# Tuning an antibody against Serratia DNA polymerase II

The target is DNA polymerase II from Serratia, represented by a sequence that may be just one domain.

Target sequence: MSFNLANKTKEEMDKIYVDKEAAGVAFKERYYQPVIAEQVAASQPPHLQDYFFERLKVHRAYSKTLGRIAPPQEERK

The binder is an antibody Fv, with heavy and light variable domains.

Starting design: VH: QVQLKESGPGLVAPSQSLSITCTVSGFSLTSYRVNWIRQPPGKGLEWLGMIYAGGTTRYNSALKSRLSITKDNSKSQVFLKMNSLQTDDTARYYCARGGREPKAEKALDYWGQGTLVTVSA VL: DIQMTQTTSSLSASLGDRVTISCRASHDIDDDLNWYQQKPDGTLKLLIYYADNLQSGVPSRFSGSGSGTDYSLTISNLEQEDVATYFCQQGDSSQLTFGGGTKLEIK

Predicted starting complex, target first:
Amino acid sequence: MSFNLANKTKEEMDKIYVDKEAAGVAFKERYYQPVIAEQVAASQPPHLQDYFFERLKVHRAYSKTLGRIAPPQEERK
Amino acid sequence: QVQLKESGPGLVAPSQSLSITCTVSGFSLTSYRVNWIRQPPGKGLEWLGMIYAGGTTRYNSALKSRLSITKDNSKSQVFLKMNSLQTDDTARYYCARGGREPKAEKALDYWGQGTLVTVSA
Amino acid sequence: DIQMTQTTSSLSASLGDRVTISCRASHDIDDDLNWYQQKPDGTLKLLIYYADNLQSGVPSRFSGSGSGTDYSLTISNLEQEDVATYFCQQGDSSQLTFGGGTKLEIK
């Protein structure tokens, strides 16, 4: 078995971290907190730049759904 | 006050290499991606490639073997190199910034005026 | 690659008209469709991003609509300064592609 087994495990963990960072950007955007997606992407592993933006697209779509399905105000009692 | 300006050779002989510099002002190359686009005379727009704020590049798959995009963040410059020029590479070459707003990153929100490159013997 | 088709290459209209320019993608592009204006001198300007968002500084007589594979740019109350070629562009894939352009003339 090749030396790549360690890289495969690290790659999977790196993708999880990048995905979480992309979710954080979508969260901040939804709540109008300061964030620049391109700067956050720049701090990710270089080979995962496309993956970051792919995941960001998914999280942005999910954030839009949450805004449209937010509970009515009368339920806050 | 966002500006991009292309500077290129004007005339290039076939089989030679093209080098164009995009000088930017009013924004940081550490925060925005920059794209290269060309337009042959009387024809449409063709995307050549781009460089992310973090420095990773992507290229038009049909031209990838001939293209290199680099940048110098401290000089606010992005560089396009294209090898093995032929007469059908004659075009106006533009650099353009990716948008900042959410979902605008793949849009080209500010463009340079373009520089004409003629490939002729 | 996602192919972008603007079947109307040239269009002539009168001042004050409402004009619609169409763009079709070969695949669903999930609203990631942008519109550009190219003036006769070659200068390019973003009009609409992500199907229907008006870029800052663009007159409100420009609007975008559509979804999936079919998108449109509408110019209401056509003005002389709108003489230009209009391009659509998809951003859904890593390979950005443009439509062939629609040249708008005032008669």

The site is mostly helical, mixing acidic target residues (E29, E38, D50) with basic (K57, R60, K64) and hydrophobic ones (I36, F53). Numbering runs sequentially along each chain, without an antibody scheme. All structures and binding outcomes here are computational predictions, and none has been measured.

Design 1. Heavy A104, in CDR-H3, has no consistent contact with the target. Is heavy A104→G affinity-enhancing, affinity-reducing or neutral? Result: Neutral, as predicted against the starting design, which stays in place. Glycine makes no lasting contact either, although light D92 gains a backbone hydrogen bond with target K57. The alanine methyl group seems dispensable.

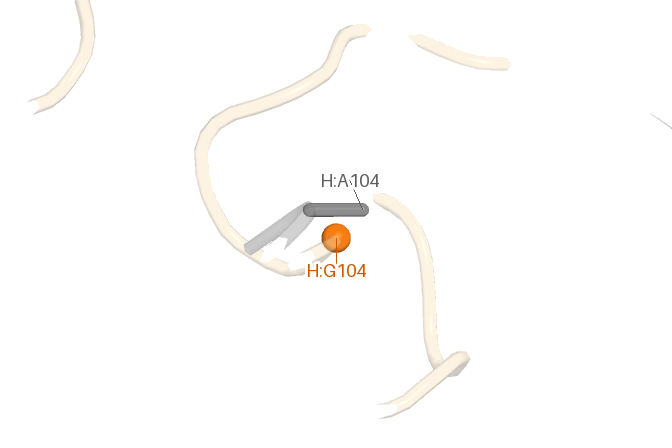
Heavy A104→G, with the old side chain gray and the new one orange; target residues, blue in close-ups, are too distant to appear. Each close-up shows one of several predicted models, with close polar atoms joined by dashes; a bond that most other predictions lack is treated as absent in the text.

Design 2. Heavy A53, in CDR-H2, rests against target E38 and shares a backbone hydrogen bond with it, while light D32, in CDR-L1, only grazes target K57. Does heavy A53→G with light D32→F tend to improve or spoil binding? Result: It tends to spoil predicted binding, and both mutations are dropped. Glycine keeps the hydrogen bond but loses the packing, while phenylalanine settles against target K57. Either the missing methyl group or the loss of an acid near a lysine could be responsible.

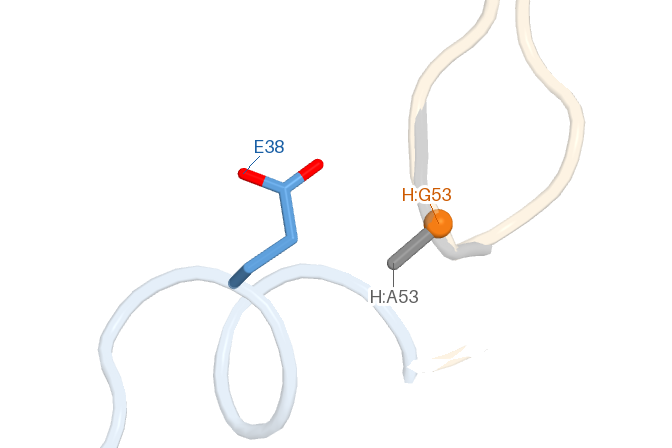
Heavy A53→G beside target E38.

Design 3. Heavy E105, in CDR-H3, forms a salt bridge with target R60, leans on target F53 and lies near the like-charged target E29. Does heavy E105→D improve binding? Result: No, predicted binding is worse, so the starting design stands. Aspartate keeps the bridge and sits clear of target E29, but no longer touches target F53. Heavy S31 also loses its packing against target Q39. In these surroundings, the shorter acid may give up useful packing.

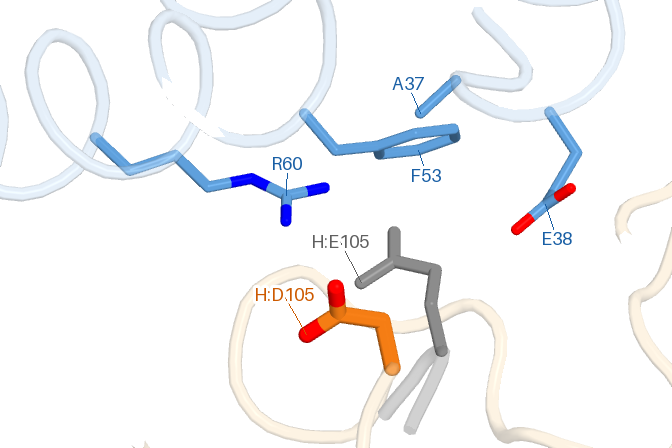
Heavy E105→D with target A37, E38, F53 and R60.

Design 4. Heavy R100, in CDR-H3, lies against target I36. How would heavy R100→S change engagement with the target? Result: It strengthens predicted engagement, making this the best design so far. Serine has no persistent target contact, so the contacts do not explain the gain. Perhaps the loop accommodates a small polar residue more easily than a long charged one.

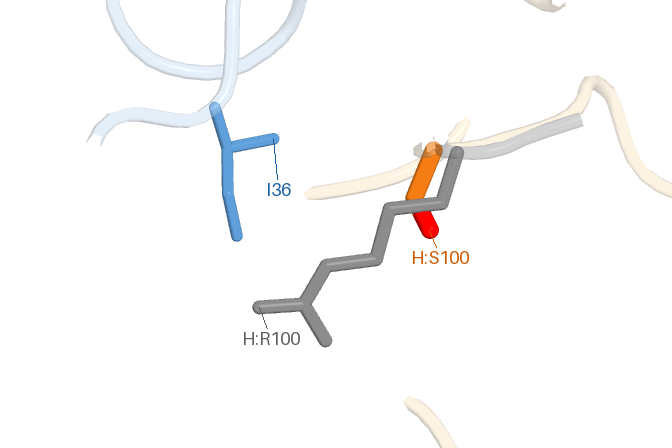
Heavy R100→S beside target I36.

Design 5. Heavy K103, in CDR-H3, just brushes target R60, and light N53, in CDR-L2, has no regular target partner. Is heavy K103→Q with light N53→D affinity-enhancing, affinity-reducing or neutral? Result: Neutral in the model, and neither is kept. Glutamine rests against target R60, plausibly helped by having no positive charge. Packing also appears between heavy T56 and target Q49 and between light Y50 and target K57, but disappears between heavy S31 and target Q39. The new aspartate finds no partner.

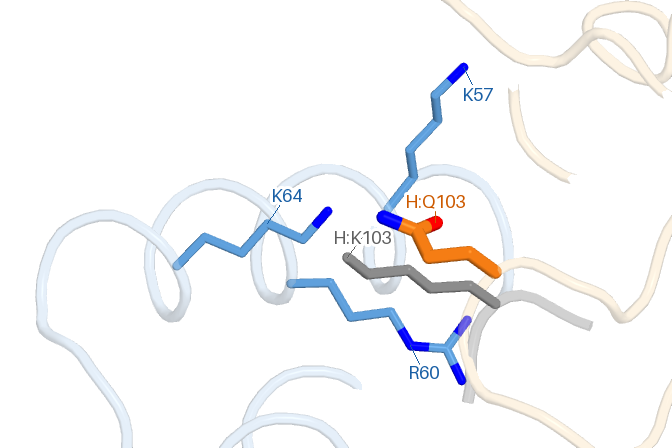
Heavy K103→Q with target K57, R60 and K64.

Design 6. Heavy P102, in CDR-H3, sits against target E29. Does heavy P102→M tend to improve or spoil binding? Result: It spoils predicted binding badly, so proline stays. Methionine still touches target E29, but heavy E105 loses its contact with target F53. Proline restricts the backbone, so its value may lie in shaping the loop for its neighbours.

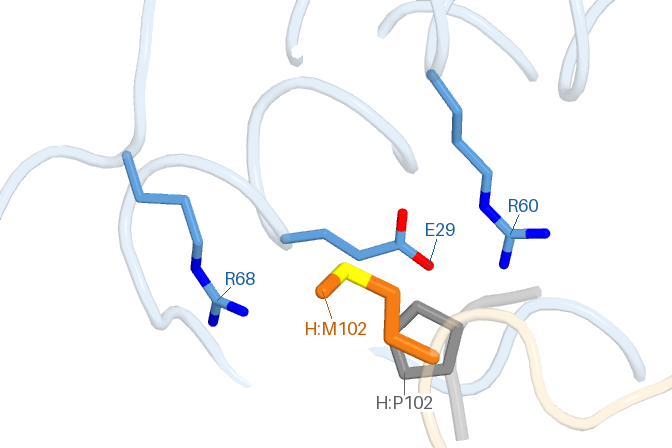
Heavy P102→M with target E29, R60 and R68.

Design 7. Heavy R33, in CDR-H1, forms a salt bridge with target E38 and presses against both that residue and target F53. Does heavy R33→N improve binding? Result: No, predicted binding is far worse, and arginine stays. The antibody can no longer be placed reliably on the target, so its new contacts are unknown. Asparagine lacks both the charge and the reach of arginine, which probably serves as an anchor.

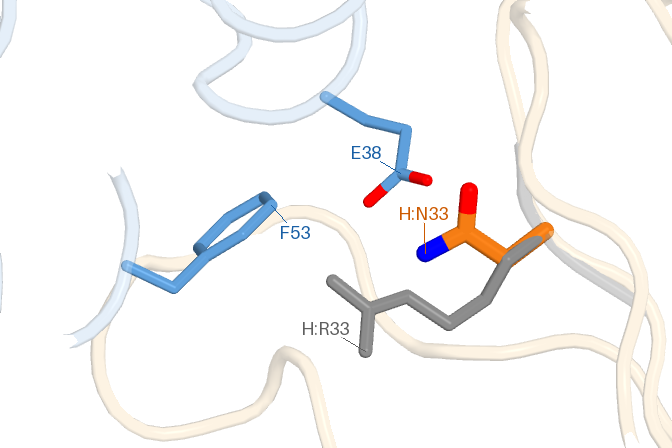
Heavy R33→N, laid onto the earlier design's pose, with target E38 and F53.

Design 8. Heavy Y52, in CDR-H2, hydrogen-bonds to target D50 and lies against target Q49 and F53. Heavy E105 still bridges to target R60 and touches target F53, close to target E29. How would heavy Y52→R with heavy E105→D change engagement? Result: The pair strengthens predicted engagement and joins heavy S100 in the best design so far. Arginine forms a salt bridge with target D50 and contacts target F53, while aspartate retains the bridge to target R60. Heavy K103 gains packing and a backbone hydrogen bond with target E29, and heavy T56 hydrogen-bonds to target Q49, though heavy S31 loses its bond to target Q39. The new charge pair is a plausible benefit, but this design alone cannot divide the credit.

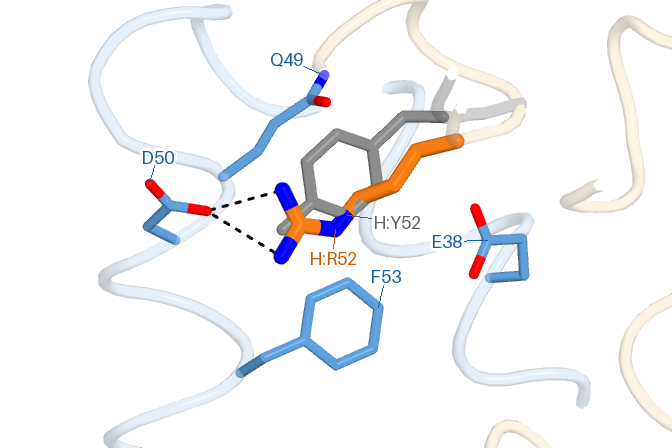
Heavy Y52→R with target E38, Q49, D50 and F53.

Design 9. Heavy R52 now pairs with target D50 and rests on target F53. Is the reversal heavy R52→Y affinity-enhancing, affinity-reducing or neutral? Result: Strongly affinity-reducing in the prediction, so arginine remains. Tyrosine recovers its earlier contacts, but the antibody shifts, losing the hydrogen bonds from heavy T56 to target Q49 and from heavy K103 to target E29. A full charge opposite target D50 seems to seat this antibody better than a neutral hydroxyl does.

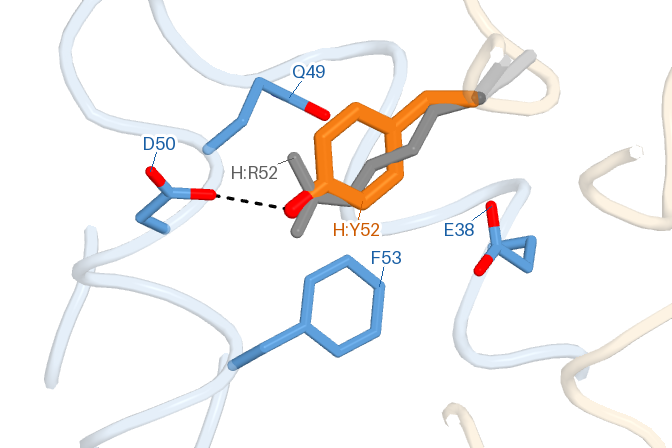
Heavy R52→Y with target E38, Q49, D50 and F53.

Design 10. Heavy D105 bridges to target R60 and lies near target E29. Does the reversal heavy D105→E tend to improve or spoil binding? Result: It tends to spoil modelled binding, so aspartate remains. Glutamate has the same partners, but heavy K103 loses its hold on target E29, and light D30 its packing against target K64. The preference is the opposite of that in design 3, suggesting that the better length depends on the surroundings, possibly on heavy R52.

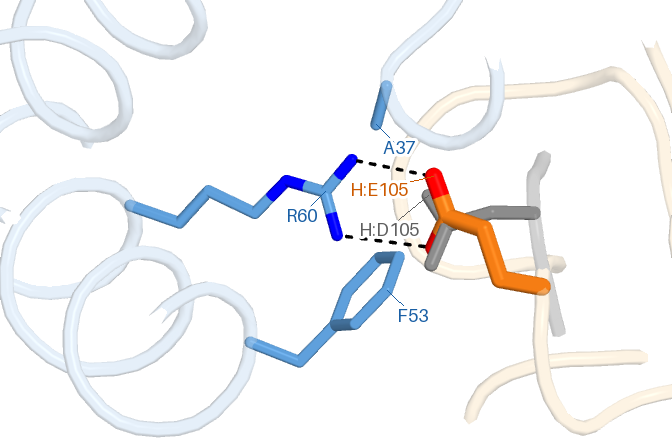
Heavy D105→E with target A37, F53 and R60.

Design 11. Heavy E101, in CDR-H3, makes no sustained target contact. Does heavy E101→K improve binding? Result: Yes, predicted binding improves, and this becomes the best design so far. Lysine makes no sustained contact either, but heavy D105 is no longer close to target E29. The charge reversal may work indirectly, adjusting the loop and easing repulsion between the acids.

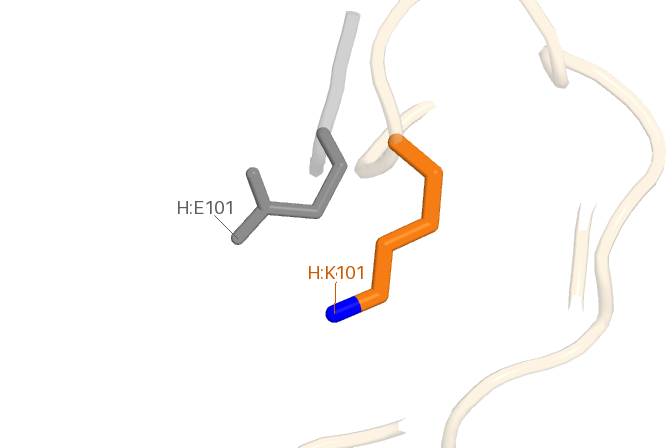
Heavy E101→K, with no target residue near enough to draw.

Design 12. With heavy K101 in place, heavy D105 simply pairs with target R60. How would heavy D105→E change engagement now? Result: It greatly weakens predicted engagement and is discarded. Glutamate keeps the salt bridge but comes close to target E29. Packing is lost between heavy R52 and target F53, heavy Y32 and target I36, and heavy T56 and target Q49, despite gains elsewhere. Here the longer acid appears to restore repulsion and disturb the wider fit.

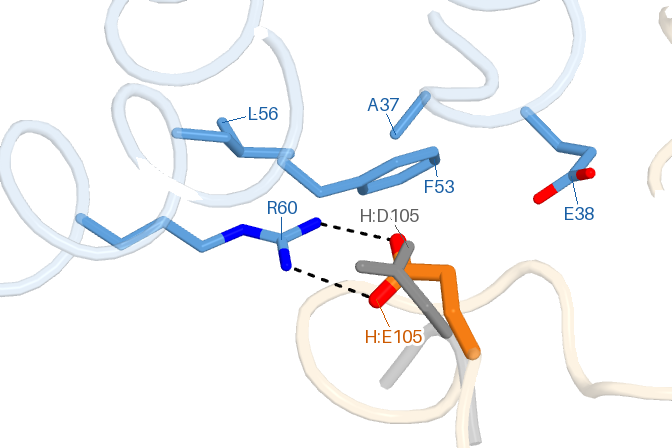
Heavy D105→E with target A37, E38, F53, L56 and R60.

Design 13. Heavy R52 still bridges to target D50 and touches target F53. Alongside heavy K101, is heavy R52→Y affinity-enhancing, affinity-reducing or neutral? Result: Computed affinity falls sharply, and arginine is retained. Tyrosine hydrogen-bonds to target D50 and contacts target Q49 and F53, but heavy S31, Y32 and T56 each give up an interaction. A new salt bridge from light D32 to target K57 does not compensate. As in design 9, charge pairing with target D50 seems to matter.

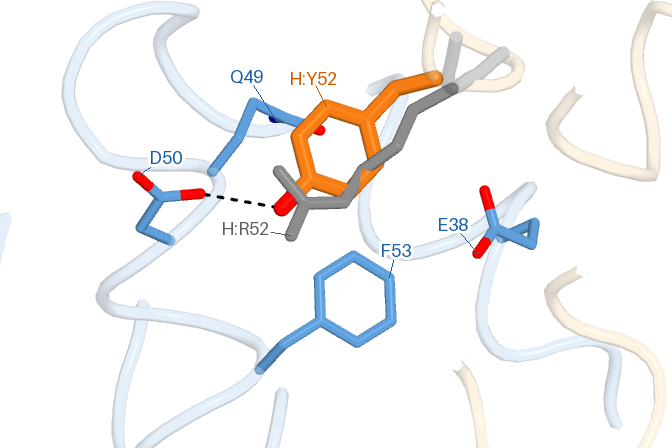
Heavy R52→Y with target E38, Q49, D50 and F53.

Design 14. Heavy L108, in CDR-H3, has no stable contact with the target. Does heavy L108→F tend to improve or spoil binding? Result: It tends to spoil predicted binding, so leucine stays. Phenylalanine gains no target partner, and heavy D105 moves back near target E29. Heavy Y32 loses touch with target I36, and light D30 loses its backbone hydrogen bond with target K64. The bulkier ring may nudge the surrounding loops out of position.

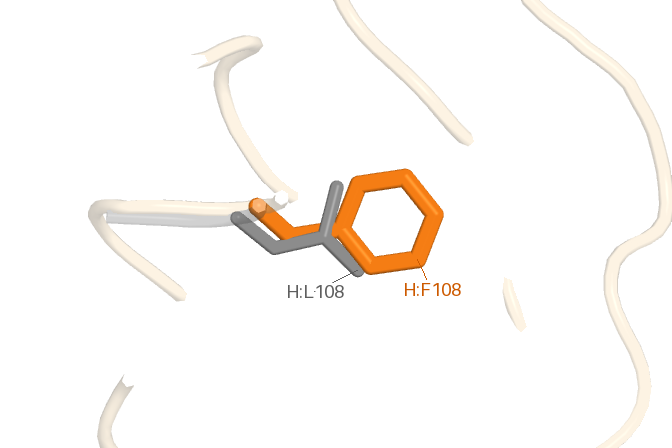
Heavy L108→F, with no target residue near enough to draw.

Design 15. Heavy K103 lies against target E29 and shares a backbone hydrogen bond with it. Does heavy K103→R improve binding? Result: No, it is predicted to be roughly neutral, and lysine stays. Arginine preserves both interactions while bringing its charge near the positive target R68. Neither interaction seems to need a particular side-chain tip, which may explain the tolerance.

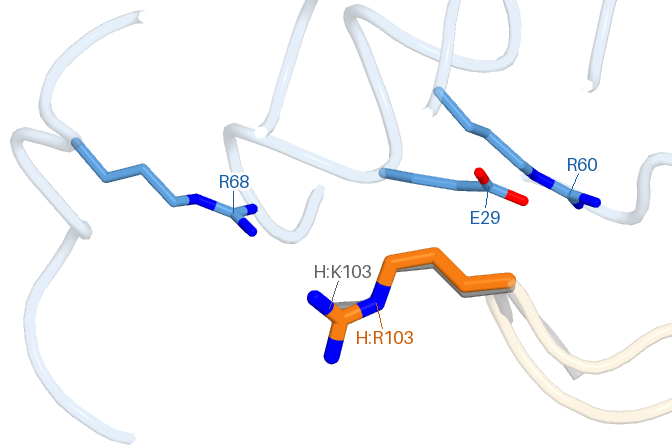
Heavy K103→R with target E29, R60 and R68.

The best design overall is design 11, carrying heavy Y52→R, R100→S, E101→K and E105→D. Its predicted binding is far better than that of the starting design, and its interface is modelled with confidence.

Final design: VH: QVQLKESGPGLVAPSQSLSITCTVSGFSLTSYRVNWIRQPPGKGLEWLGMIRAGGTTRYNSALKSRLSITKDNSKSQVFLKMNSLQTDDTARYYCARGGSKPKADKALDYWGQGTLVTVSA VL: DIQMTQTTSSLSASLGDRVTISCRASHDIDDDLNWYQQKPDGTLKLLIYYADNLQSGVPSRFSGSGSGTDYSLTISNLEQEDVATYFCQQGDSSQLTFGGGTKLEIK

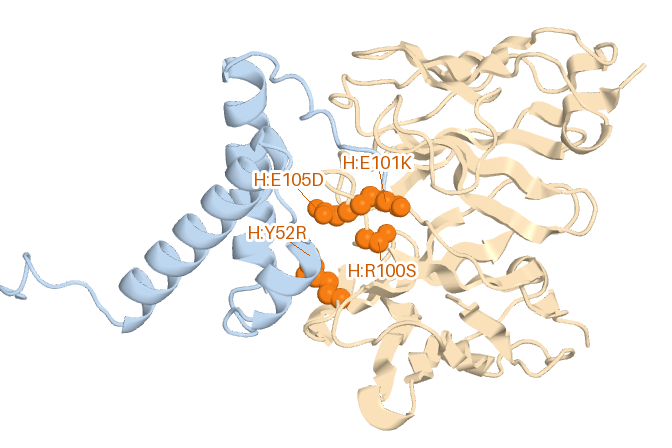
The final complex, with the target pale blue, the binder pale orange and the side chains that differ from the start as orange spheres.

Against this target, the predictions favor matched charges. Long basic side chains meet the acids: heavy R33 pairs with target E38, and heavy R52 and R58 with target D50. Short acids meet the bases: heavy D105 pairs with target R60, light D92 with target K57, and light D30 and D31 with target K64. Around these, heavy Y32 covers target I36, heavy K103 holds target E29, and the small heavy S31, A53 and T56 fit against target Q39, E38 and Q49, respectively.

Within CDR-H3, the predictions also favor heavy S100, K101, P102 and L108, which may support the fit without steadily touching the target in the final complex. They argue against asparagine at heavy 33, methionine at heavy 102, phenylalanine at heavy 108, and combining heavy G53 with light F32. Heavy 52 and 105 are best chosen together: glutamate is preferred in the starting design with its tyrosine, but arginine with aspartate gives the better predicted binding, and reversing either one weakens it.